Q: How can a binder cover aromatic and other nonpolar side chains when acidic groups lie right beside them? That is the problem at this site on UPF0275 protein PM0505 from Pasteurella multocida.

The target sequence is: MKVLFSYGTYNNRPYKACGVYESDNRENDGVITDYLSTIPDSYADNGFKVLAAVKDPTITREWIDSQAFEALIEHDQIKVGFYLLDDMEEEDIPDDVDERDTDPRFIPRKEFAYLLEKWLDFYHRPITDMNYQEIIDTKDAY

The starting minibinder, 80 residues long, is: GLIYFLKLPDGKLVPIDELKEEHIKEVADYLKNDLGVSEKKVEKAVSFLNFMKENVGVFPEETLNRIGEIFGFKVEKILQ

A model of the two together, with the target as the first chain:
Amino acid sequence: MKVLFSYGTYNNRPYKACGVYESDNRENDGVITDYLSTIPDSYADNGFKVLAAVKDPTITREWIDSQAFEALIEHDQIKVGFYLLDDMEEEDIPDDVDERDTDPRFIPRKEFAYLLEKWLDFYHRPITDMNYQEIIDTKDAY
Amino acid sequence: GLIYFLKLPDGKLVPIDELKEEHIKEVADYLKNDLGVSEKKVEKAVSFLNFMKENVGVFPEETLNRIGEIFGFKVEKILQ
């Protein structure tokens, strides 16, 4: 997929945006960019911790949740959703689950590592031009 | 520009970047007690609302509408 990094303002506050630019499956890829949007925190620095886990070849399975989204390293792919059912006992699964939130979305682990590294680099740059945009092609991971 | 509001159960509109713990609790109690939403799903809605009060501009409107529809809370946008 191609991902757009850009800036915006809300109520006179700048924010950094990560969204789908070009995709064969926008429903899948939009959840992945929504997850990325919830990762950076200037004091928690959870993004770099997540990046290190994703790049570590000895980690074959690990939860890498954000504040609002759930994600799981599973071998050579990343599984993402708002509300994943993985590792839940059947009696603990709510009767009112919605597959729009529980159906997993997938990205190859190598593509995710590349994208996350680029996103964190962009996120931590000082803003010098509010009109600046950057397009990341996840196929450049290869 | 556009301001996003959370509609409370009594119809009061609160700007999302001005949400307080009591507003989120009021919505959570409504979801659980009045709409019968499961505890796990209410917890996810609370986590989302807590993220939004600090990061309201991060998501596209479509994402906000989808999440609100799924959990039974409403987000409204008003040009100001």

A: It has to suit both kinds of surface. The target offers Y10, F69, F82, Y83, M88 and P94 for packing, while its D34, D96 and D101 need polar partners or water. All the structures and binding outcomes here are computed predictions, with no measurements behind them.

Q: What does E69->Y do in the binder's third helix?

A: Predicted binding is about the same. The glutamate forms a salt bridge with target R100, which the tyrosine only grazes, so that ion pair appears dispensable. The starting design remains the running best.

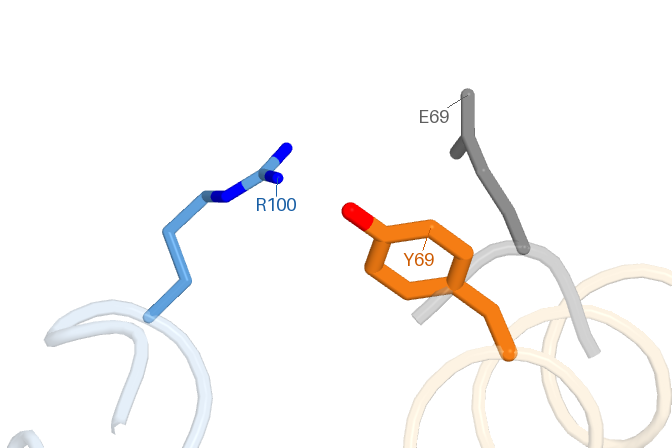
E69->Y is shown beside target R100, with the old side chain gray, the new one orange and the target residue blue. Dashes in these pictures mark polar contacts in a single prediction; a bond that most other predictions lack is treated as absent in the text.

Q: And K40->L, in the second helix?

A: This mutant is predicted to bind far more tightly and becomes the running best. The lysine lies against target Y83 and P94, whereas the leucine meets M88 and P94. Binder K41 also gains packing against target D96, and binder F71 against target Y83. Leucine probably suits this nonpolar patch because it can be buried without stripping water from a charge.

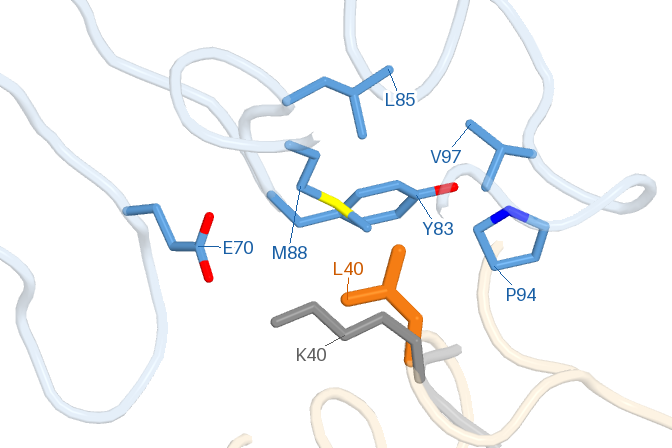
K40->L is shown among target E70, Y83, L85, M88, P94 and V97.

Q: With L40 kept, what about V37->S in the nearby binder loop?

A: Binding is predicted to be essentially unchanged, and V37 stays. Both side chains only brush target D96, so the added hydroxyl seems to have little to work with.

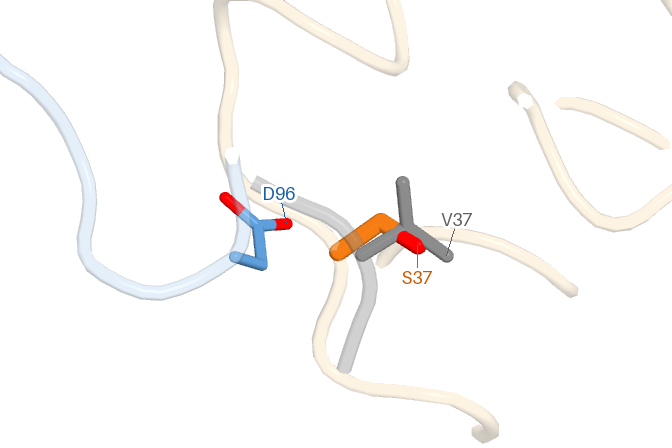
V37->S is shown near target D96.

Q: How does T63->N fare in the third helix?

A: It is predicted to bind about as tightly as the running best and is not kept. Threonine rests against target D34 and hydrogen-bonds to it. Asparagine gives up the packing but preserves the bond, suggesting that either small donor can serve this carboxylate.

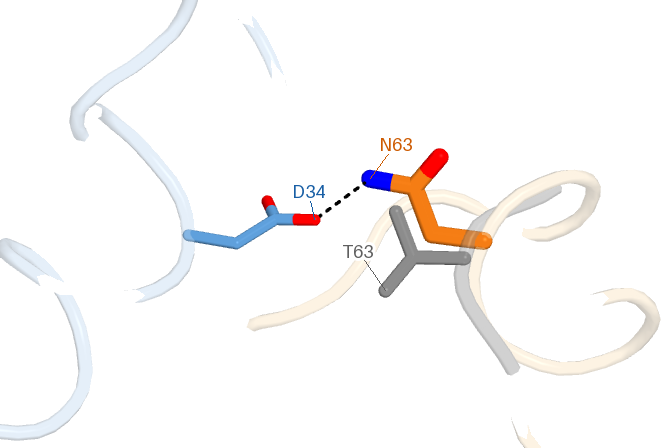
T63->N is shown with target D34.

Q: What happens with I3->Q in the binder's first strand?

A: Predicted binding holds steady, so I3 remains. Isoleucine sits against target N11, while glutamine scarcely reaches Y10 or N11. Elsewhere, binder K44 and S47 gain hydrogen bonds to the target backbone as some packing is lost, changes that may offset each other.

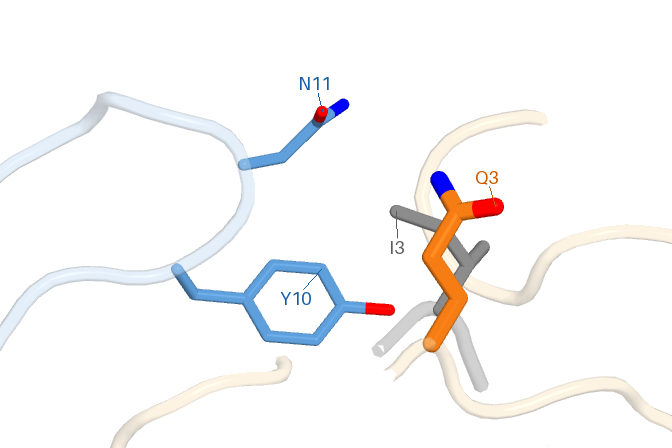
I3->Q is shown alongside target Y10 and N11.

Q: And next door, Y4->F?

A: Removing the hydroxyl is predicted to weaken binding, so Y4 stays. Both residues lie against target Y10 and make a backbone hydrogen bond to it. Binder K41 loses contact with target Y83 and D101, but that also happens with V37->S at no evident cost. The contacts leave this result unexplained.

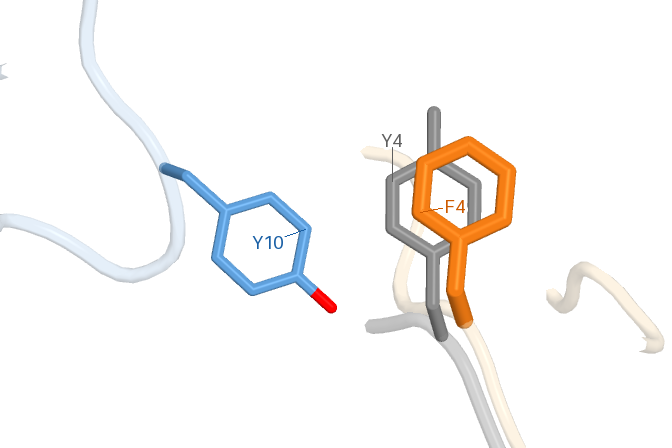
Y4->F is shown next to target Y10.

Q: What does K41->E do in the second helix?

A: The mutant is predicted to bind far more weakly and is discarded. The lysine touches target Y83 and D96, hydrogen-bonds to the D96 backbone and forms a salt bridge with D101. With glutamate, the binder cannot be placed reliably, so there are no new contacts to compare. Repulsion from the two target aspartates is a likely cause.

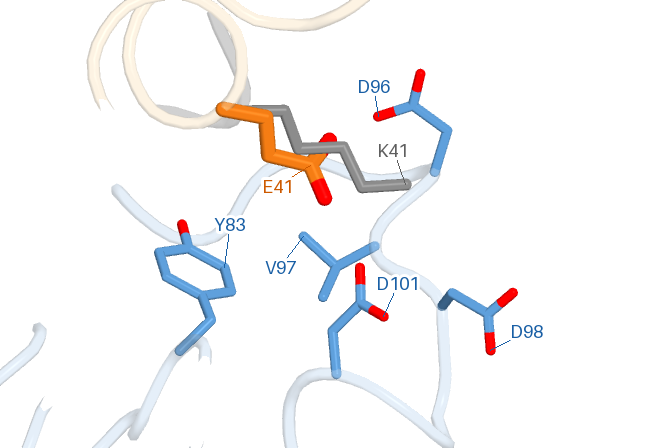
K41->E is shown with target Y83, D96, V97, D98 and D101.

Q: What about F59->K, in the loop before the third helix?

A: This substitution is predicted to weaken binding greatly, and F59 stays. The ring covers target D34, T38 and F69. Lysine still meets T38 and hydrogen-bonds to target S37 and the D34 backbone, but it leaves F69. Those polar bonds apparently cannot replace a broad aromatic surface, even with an acidic residue nearby.

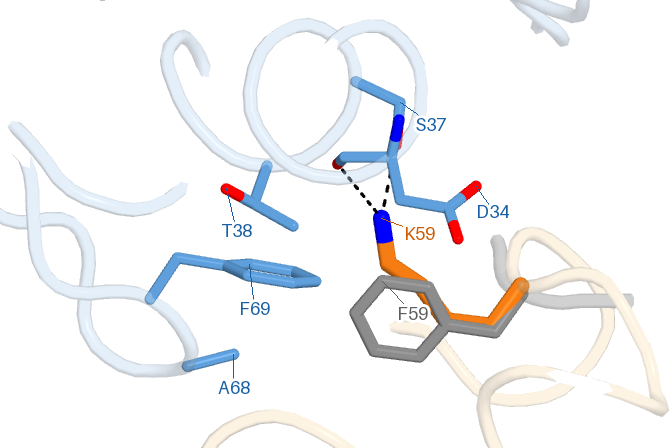
F59->K is shown among target D34, S37, T38, A68 and F69.

Q: And V56->P, earlier in that loop?

A: Proline is predicted to strengthen binding, and it joins L40 in the running best. Valine and proline both lean on target Y10, and the one gain is packing between binder F48 and target F82. Because proline restricts the backbone, it may hold the loop in a suitable shape, though the contacts cannot establish that.

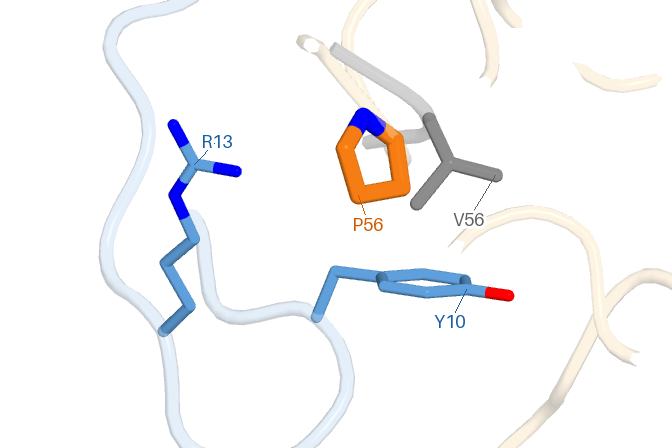
V56->P is shown near target Y10 and R13.

Q: How does R66->W turn out in the third helix?

A: There is no appreciable change in predicted binding, so R66 is retained. Arginine touches target F82 and pairs with D101, but sits near the like charge of target R100. Tryptophan spreads across target V31, F82, R100 and R105. Wider packing and relief from repulsion may roughly repay the lost salt bridge.

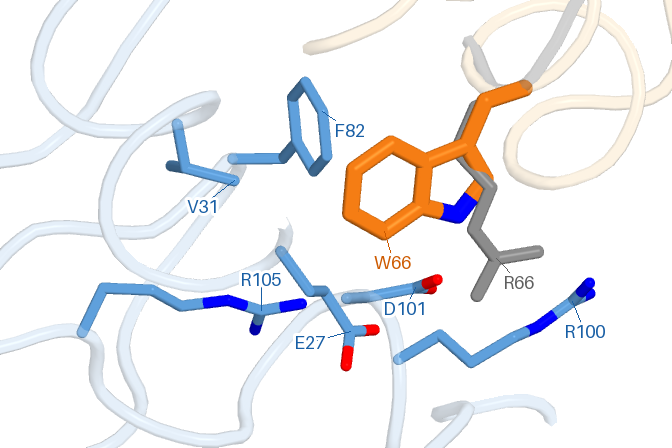
R66->W is shown among target E27, V31, F82, R100, D101 and R105.

Q: What comes of F48->I in the second helix?

A: This mutant is predicted to bind more tightly, so the running best now carries K40->L/F48->I/V56->P. Phenylalanine contacts target A68, F69 and F82, while isoleucine keeps only A68. Around it, binder F59 trades target D34 for A68, binder F71 reaches target F82, and binder K44 leaves target Y83. The smaller side chain may let its neighbours settle more comfortably, so one residue's contacts can be a poor guide to the overall fit.

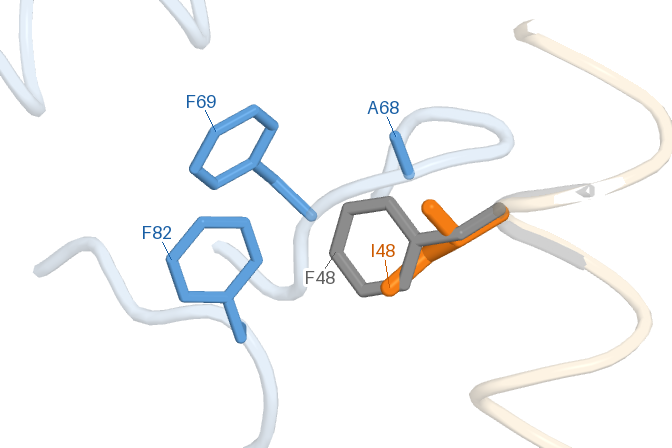
F48->I is shown with target A68, F69 and F82.

Q: And N50->Y, further along that helix?

A: It leaves predicted binding much as it was and is not carried forward. Asparagine and tyrosine both merely skim target Q67, so the larger ring seems to find little surface to cover.

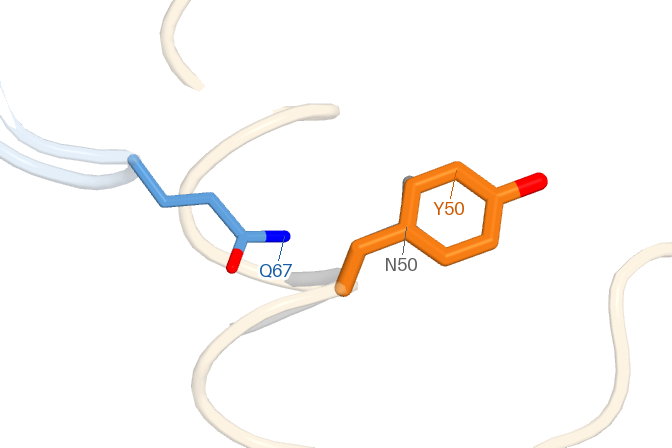
N50->Y is shown beside target Q67.

Q: What does K41->E do now that the binder has P56 and I48?

A: Once again it is predicted to bind far more weakly and is dropped. In the running best, the lysine still engages target Y83, D96 and D101, while the glutamate mutant yields no dependable model of the complex. The gains elsewhere apparently cannot make up for a negative charge facing this acidic patch.

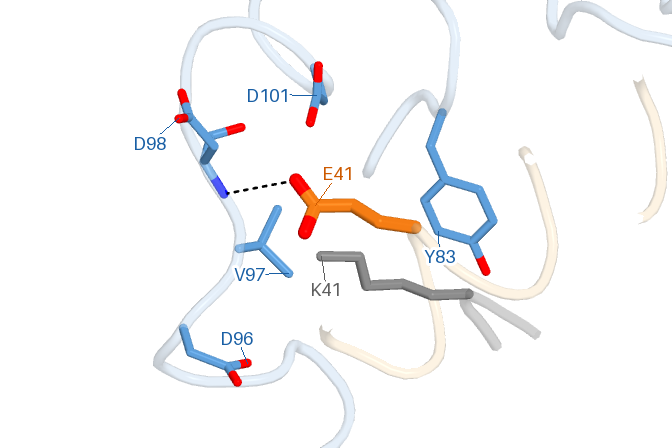
K41->E is shown amid target Y83, D96, V97, D98 and D101.

Q: How about F59->W in the binder's loop?

A: Predicted binding is comparable, and the running best keeps F59. Tryptophan preserves the phenylalanine's packing against target T38, A68 and F69, extends it to D34, and hydrogen-bonds to S37 and the D34 backbone. Lysine makes bonds to those same partners, so the contrast points to aromatic packing as what matters here.

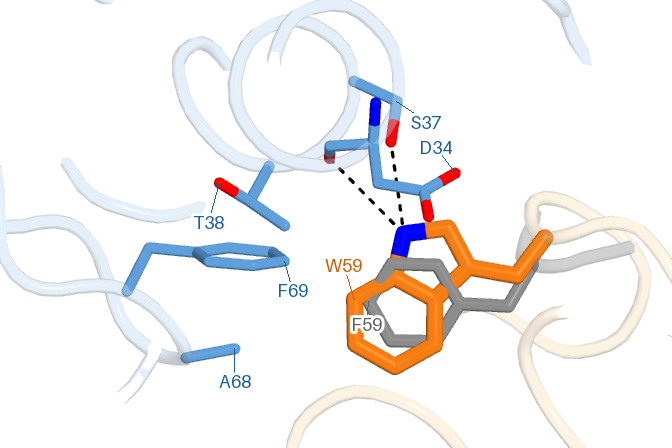
F59->W is shown with target D34, S37, T38, A68 and F69.

Q: And K41->N in the second helix?

A: This mutant is predicted to bind about equally well, so K41 stays. Asparagine loses the salt bridge to target D101, but keeps the packing against Y83 and the bond to the D96 backbone, and adds hydrogen bonds to both Y83 and D96. A positive charge therefore seems optional. The glutamate result probably owes more to adding a negative charge than to losing the lysine.

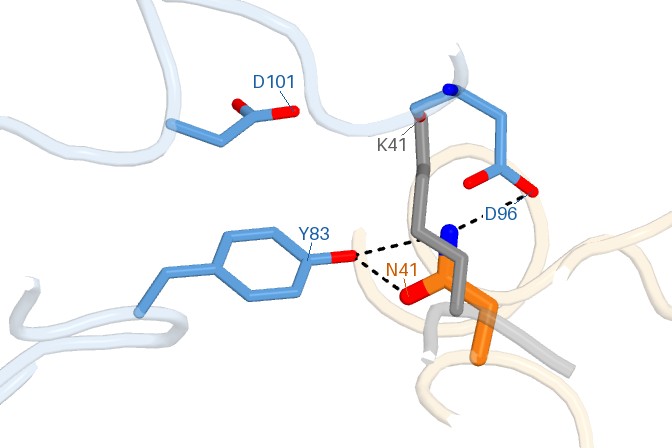
K41->N is shown near target Y83, D96 and D101.

Q: Which design comes out best overall?

A: The one carrying K40->L/F48->I/V56->P. It is predicted to bind far more tightly than the starting design, and its interface is modelled with confidence.

Its sequence is: GLIYFLKLPDGKLVPIDELKEEHIKEVADYLKNDLGVSELKVEKAVSILNFMKENPGVFPEETLNRIGEIFGFKVEKILQ

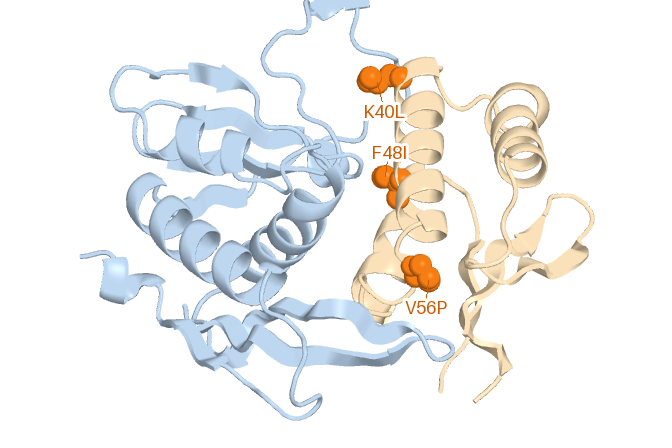
The whole final complex is shown with the target pale blue, the binder pale orange and the side chains from K40->L/F48->I/V56->P as orange spheres.

Q: So what does this target want from a binder?

A: The predictions favor well-fitted nonpolar side chains, with hydrogen-bond donors facing the acids. Binder position 40 favors leucine against target Y83, M88 and P94. In the middle, isoleucine is preferred to phenylalanine at binder position 48, and position 59 favors an aromatic ring over target T38 and F69. Binder Y4 and P56 are the preferred partners for target Y10. Binder F51, I67, I70 and F71 add packing, and binder S38 hydrogen-bonds to target D96, although no substitution tests these.

On the polar side, the predictions accept lysine or asparagine at binder position 41, facing target D96, and threonine or asparagine at position 63, facing target D34. The substitutions at binder positions 3, 37, 50, 66 and 69 make little predicted difference. The changes to avoid in the binder, on these predictions, are a negative charge at 41, lysine in place of the ring at 59 and, less severely, loss of the tyrosine hydroxyl at 4.